Scientist: The target is a phospholipase C/D domain-containing protein from Turicibacter.

Target sequence: MPSPIVHLEVLFVLFNQFNRTVTAELLLGVLSPDAIHMRPNQTWLDKAMTHFYHEADTSYDHAIKTAKKIVTDESDDFQLGYLIHLYTDYLWREKIYTPFFNAYKDRMERSELHALYYFEMQCIDHQLLSSAYWVEEARLKLLQVKSLACLPLLSKNEIDDWRLKVLEDDLKRKAYQQNECKVFNMRQIQSFIAFCCNQLTQQLEGWKTSESC

Starting minibinder sequence: DEYRERLRAFLADEEAARFFLDIHDNIEENLEDWIARDGDGFDPDDPEAKRKSEDQRRLARELRRALS

Colleague: All structures and binding outcomes here are computed predictions, not laboratory measurements.

Scientist: What happens with E2->Q and N30->T in the binder?

Colleague: Predicted affinity is about the same, so the start remains our baseline. Binder E2 loses a salt bridge to target R39, but also its proximity to the negative target E158, and these may offset each other. Shortening binder N30 removes a contact with target E55.

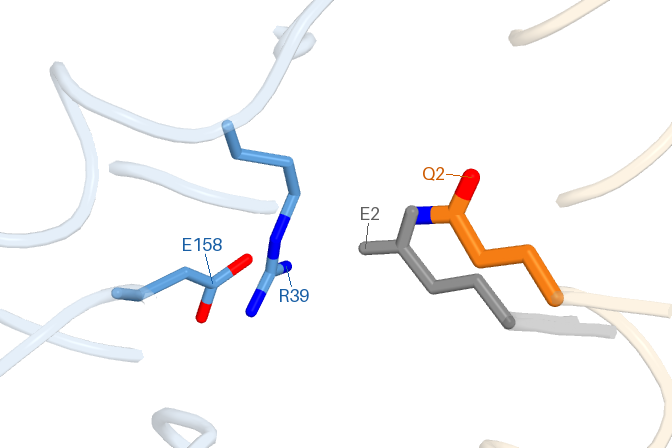
E2->Q is shown with the old side chain gray, the new one orange, and target R39 and E158 blue. Each close-up shows one of several predicted models, with close polar atoms joined by dashes; only those that persist from model to model count as bonds in the text.

Scientist: And F10->Y with D13->H?

Colleague: Predicted affinity is much higher, and this mutant becomes the baseline. Binder Y10 lies against target M49 and P152, as phenylalanine does. Binder D13 has no lasting partner, whereas histidine rests on target I70 and P152 and hydrogen-bonds to the I70 backbone. A ring that can donate a hydrogen bond plausibly suits this nonpolar patch better than a carboxylate, though neither mutation appears alone.

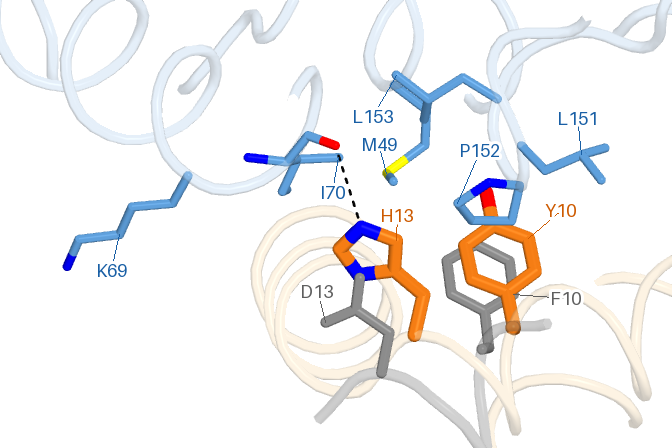
F10->Y and D13->H are shown with target M49, I70 and P152.

Scientist: What about N26->R and G39->F?

Colleague: They leave predicted affinity essentially unchanged, and neither is kept. Both original residues only graze the target. The arginine hydrogen-bonds to target H54 and the phenylalanine meets target W44, so added contacts need not mean a better design.

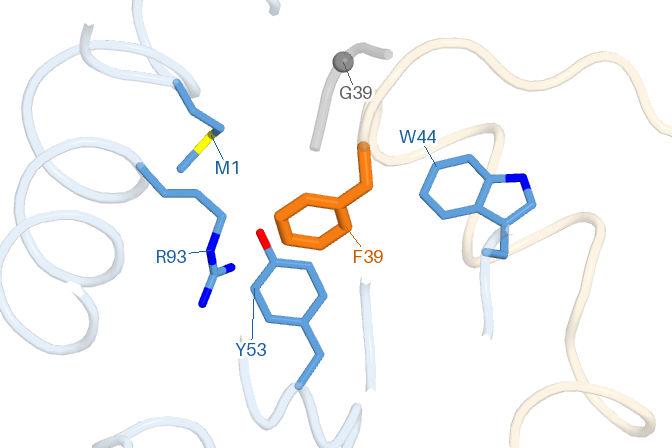
G39->F is shown near target W44, Y53 and R93, with the old binder superimposed on the new pose.

Scientist: How does A16->L with W34->V fare?

Colleague: Predicted affinity is lower, so the baseline stands. Binder A16 sits against target I70 and P152. Leucine also reaches target M49 and L153, but binder H13 loses its hold on target I70, suggesting crowding. The valine keeps the tryptophan's contact with target W44 but loses target Y53. Either mutation could be responsible.

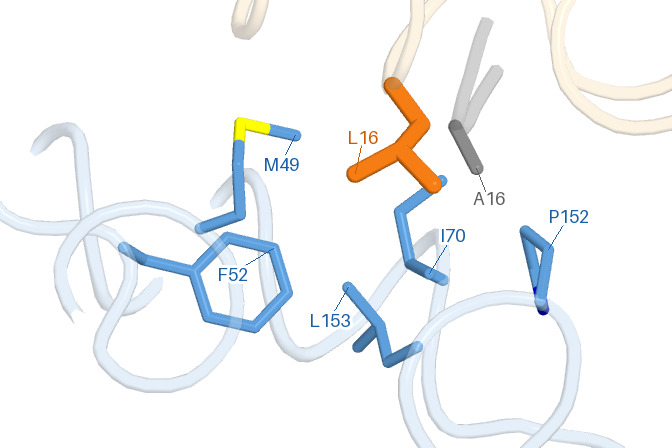
A16->L is shown among target M49, I70, P152 and L153.

Scientist: Suppose we take A36->L and G39->K.

Colleague: There is no real change in predicted affinity, and both are dropped. These positions start with only faint contacts. The leucine's backbone hydrogen-bonds to target R110, while the lysine brings a like charge near that arginine, perhaps cancelling any benefit.

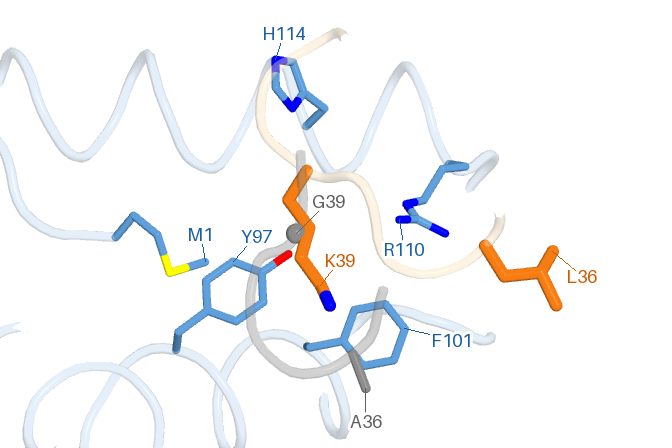
A36->L and G39->K are shown with target Y97, F101 and R110.

Scientist: And K52->Q alone?

Colleague: Predicted affinity holds level, so lysine stays. Both side chains lie along target N41 and T43, which suggests that this contact doesn't need a positive charge.

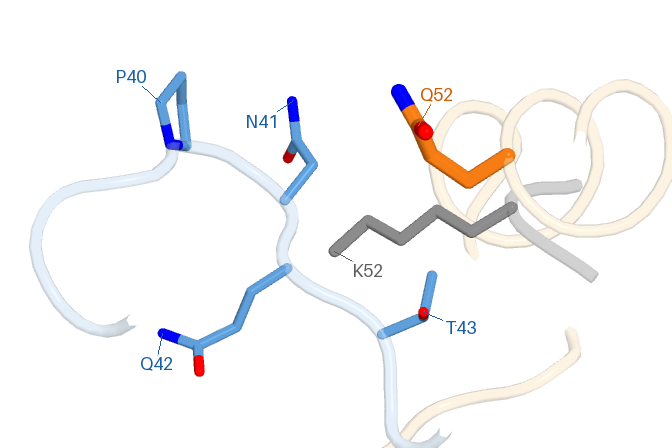
K52->Q is shown beside target N41 and T43.

Scientist: What does K50->F do?

Colleague: It gives higher predicted affinity and joins the baseline. Neither residue has a stable target contact at this stage, so direct contacts don't explain it. Elsewhere, binder E5 and A9 gain contact with target L151, while binder R6 loses its salt bridge to target D46.

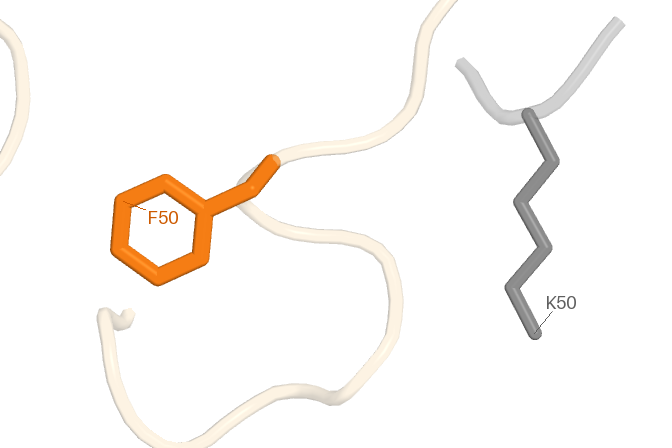
K50->F is shown with the old binder overlaid on the new pose and no target residue near enough to draw.

Scientist: How about F19->L?

Colleague: This mutant has lower predicted affinity and is set aside. Binder F19, in the second helix, spans target M49, F52, H54, T66 and I70. Leucine picks up target E55 but loses target H54 and T66, so its shape may fit this largely nonpolar surface less well.

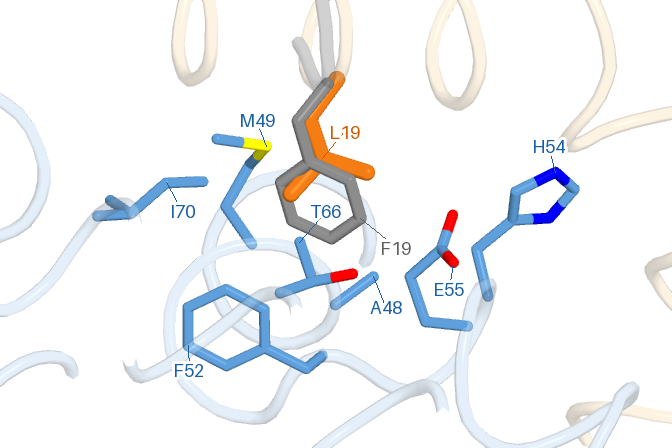
F19->L is shown with target M49, F52, H54, T66 and I70.

Scientist: What if A16->L comes with S53->L?

Colleague: Predicted affinity is far lower, and neither carries forward. Binder L16 again extends to target M49 and L153, while binder position 53 trades a glancing contact with target T43 for one with W44. The binder moves, and its first helix loses target L151. Both mutants with binder L16 fare poorly, hinting that this site prefers a small residue.

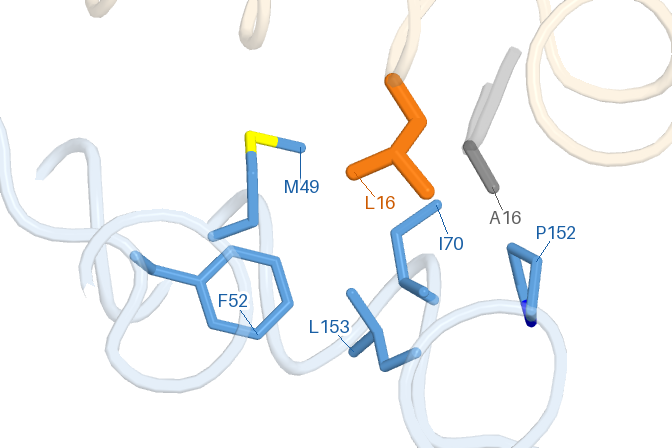
A16->L is shown against target M49, F52, I70, P152 and L153.

Scientist: And R51->H together with Q56->L?

Colleague: Predicted affinity comes out lower, so we keep the baseline. Binder R51 hydrogen-bonds to the backbone of target Q42, and binder Q56 to target T43 and D46. These bonds disappear and the binder repositions, although the leucine still touches target T43 and L45. Losing polar partners is a plausible cause, but the two effects can't be separated.

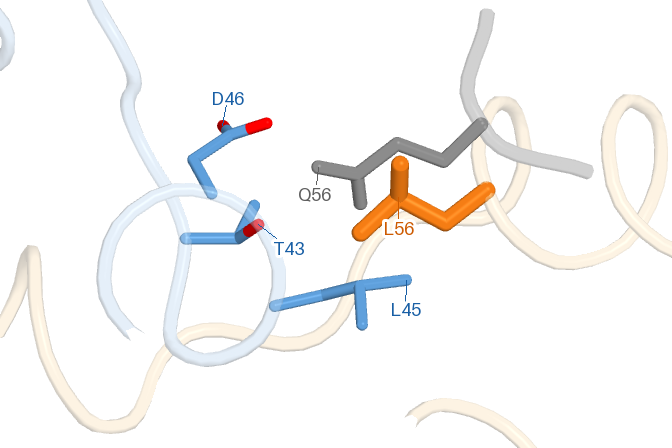
Q56->L is shown with target T43, L45 and D46.

Scientist: What comes of F19->V and K52->P?

Colleague: Predicted affinity is higher, making this the new baseline. Valine loses the phenylalanine's contact with target F52 but, unlike leucine, retains target H54 and T66 along with M49 and I70. Proline settles against target L45, which lysine only brushes. The binder also reseats, bringing its I23 onto target L45 and A48. Neither mutation can take sole credit, but an aromatic ring at binder position 19 seems dispensable here.

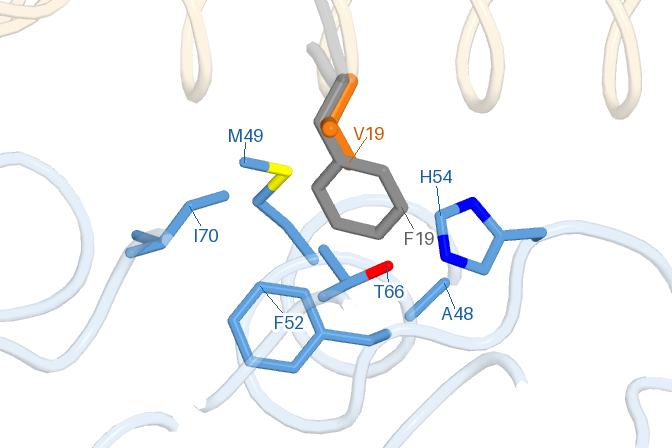
F19->V is shown amid target M49, F52, H54, T66 and I70.

Scientist: How does D43->T compare?

Colleague: Predicted affinity hardly moves, and aspartate stays. Binder D43 contacts target H114 and forms a salt bridge with target R110, whereas threonine only skims them. A new hydrogen bond from binder D45 to target H114 may compensate.

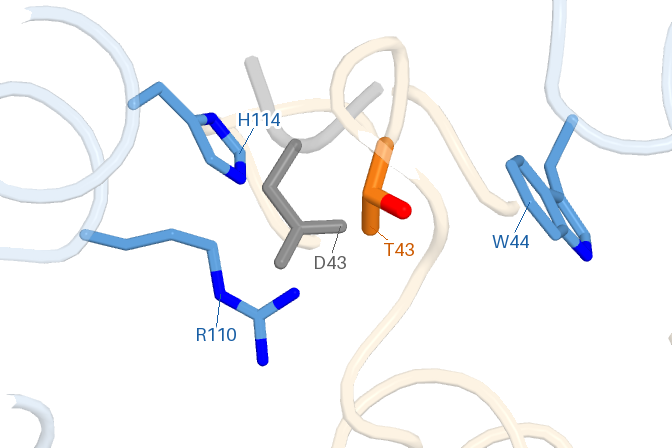
D43->T is shown near target W44, R110 and H114.

Scientist: And R37->M?

Colleague: Methionine gives higher predicted affinity and is kept. Binder R37 contacts target Y53 and A56, but also sits against the positive target R93. Methionine lies on target W44 instead and preserves the backbone hydrogen bond to target R110. Relieving repulsion and covering an aromatic surface probably both help.

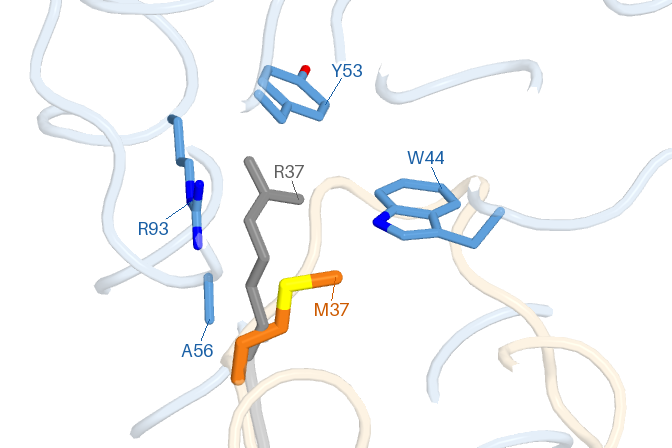
R37->M is shown with target W44, Y53, A56 and R93.

Scientist: What about W34->F with D38->V?

Colleague: Predicted affinity is much lower, so the baseline holds. Binder W34 spreads across target W44, A48 and Y53 through A56. Binder D38 forms a salt bridge with target R93 and a hydrogen bond with target T98. Neither replacement keeps a persistent contact, and the binder sits differently. The smaller ring, the missing charge or both could account for it.

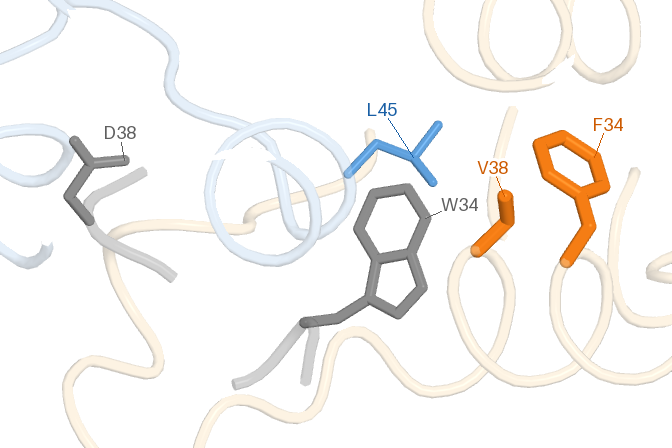
W34->F and D38->V are shown with target L45, with the old binder superimposed on the new pose.

Scientist: And R6->W with F50->L?

Colleague: The pair has lower predicted affinity and isn't adopted. Tryptophan removes binder R6's like-charge pairing with target R39, but also loses that contact and only grazes target P152. Binder F50 by now touches target W44, as does leucine. These contacts don't single out a cause.

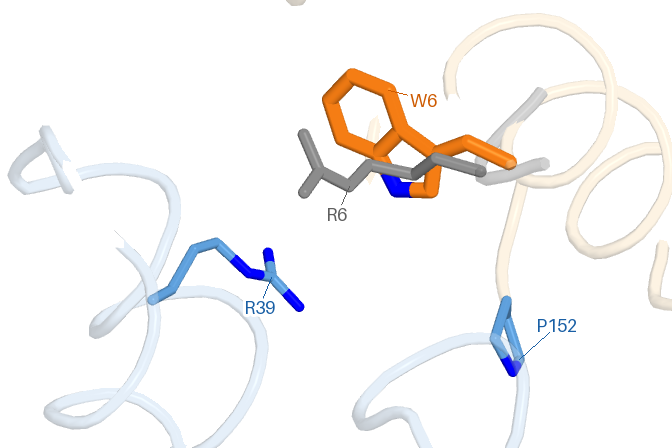
R6->W is shown with target R39 and P152.

Scientist: Which design ranks best overall?

Colleague: The one carrying F10->Y, D13->H, F19->V, R37->M, K50->F and K52->P. Its predicted affinity is far higher than the start's, and its interface is modelled with confidence.

Its sequence: DEYRERLRAYLAHEEAARVFLDIHDNIEENLEDWIAMDGDGFDPDDPEAFRPSEDQRRLARELRRALS

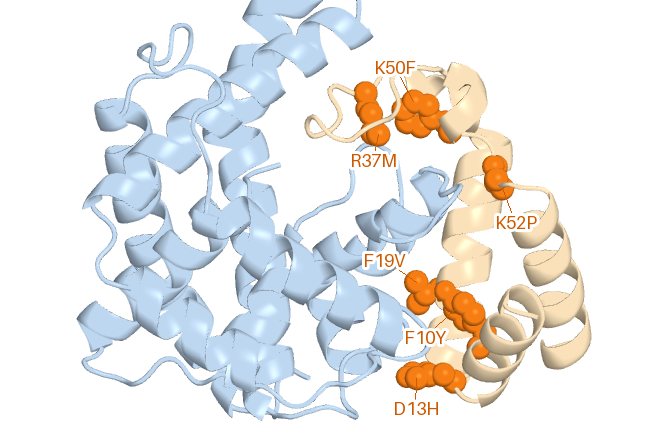
The final complex is shown with the target pale blue, the binder pale orange, and side chains that differ from the start as orange spheres.

Scientist: So what does this target want from a binder?

Colleague: The predictions favor well-fitted nonpolar cover over target L45, M49, I70 and P152, supplied by binder Y10, A16, V19, F20, I23 and P52, with binder H13 adding a hydrogen bond to the target backbone. Around target W44, they favor aromatic or hydrophobic side chains, as in binder W34, M37 and F50. They also favor keeping polar partners: binder D38 for target R93 and T98, and binder Q56 for target T43 and D46.

They disfavor leucine at binder position 19 and arginine at 37, beside target R93. More tentatively, because those mutations come in pairs, they argue against enlarging binder A16, shrinking W34, or making D38 or Q56 nonpolar.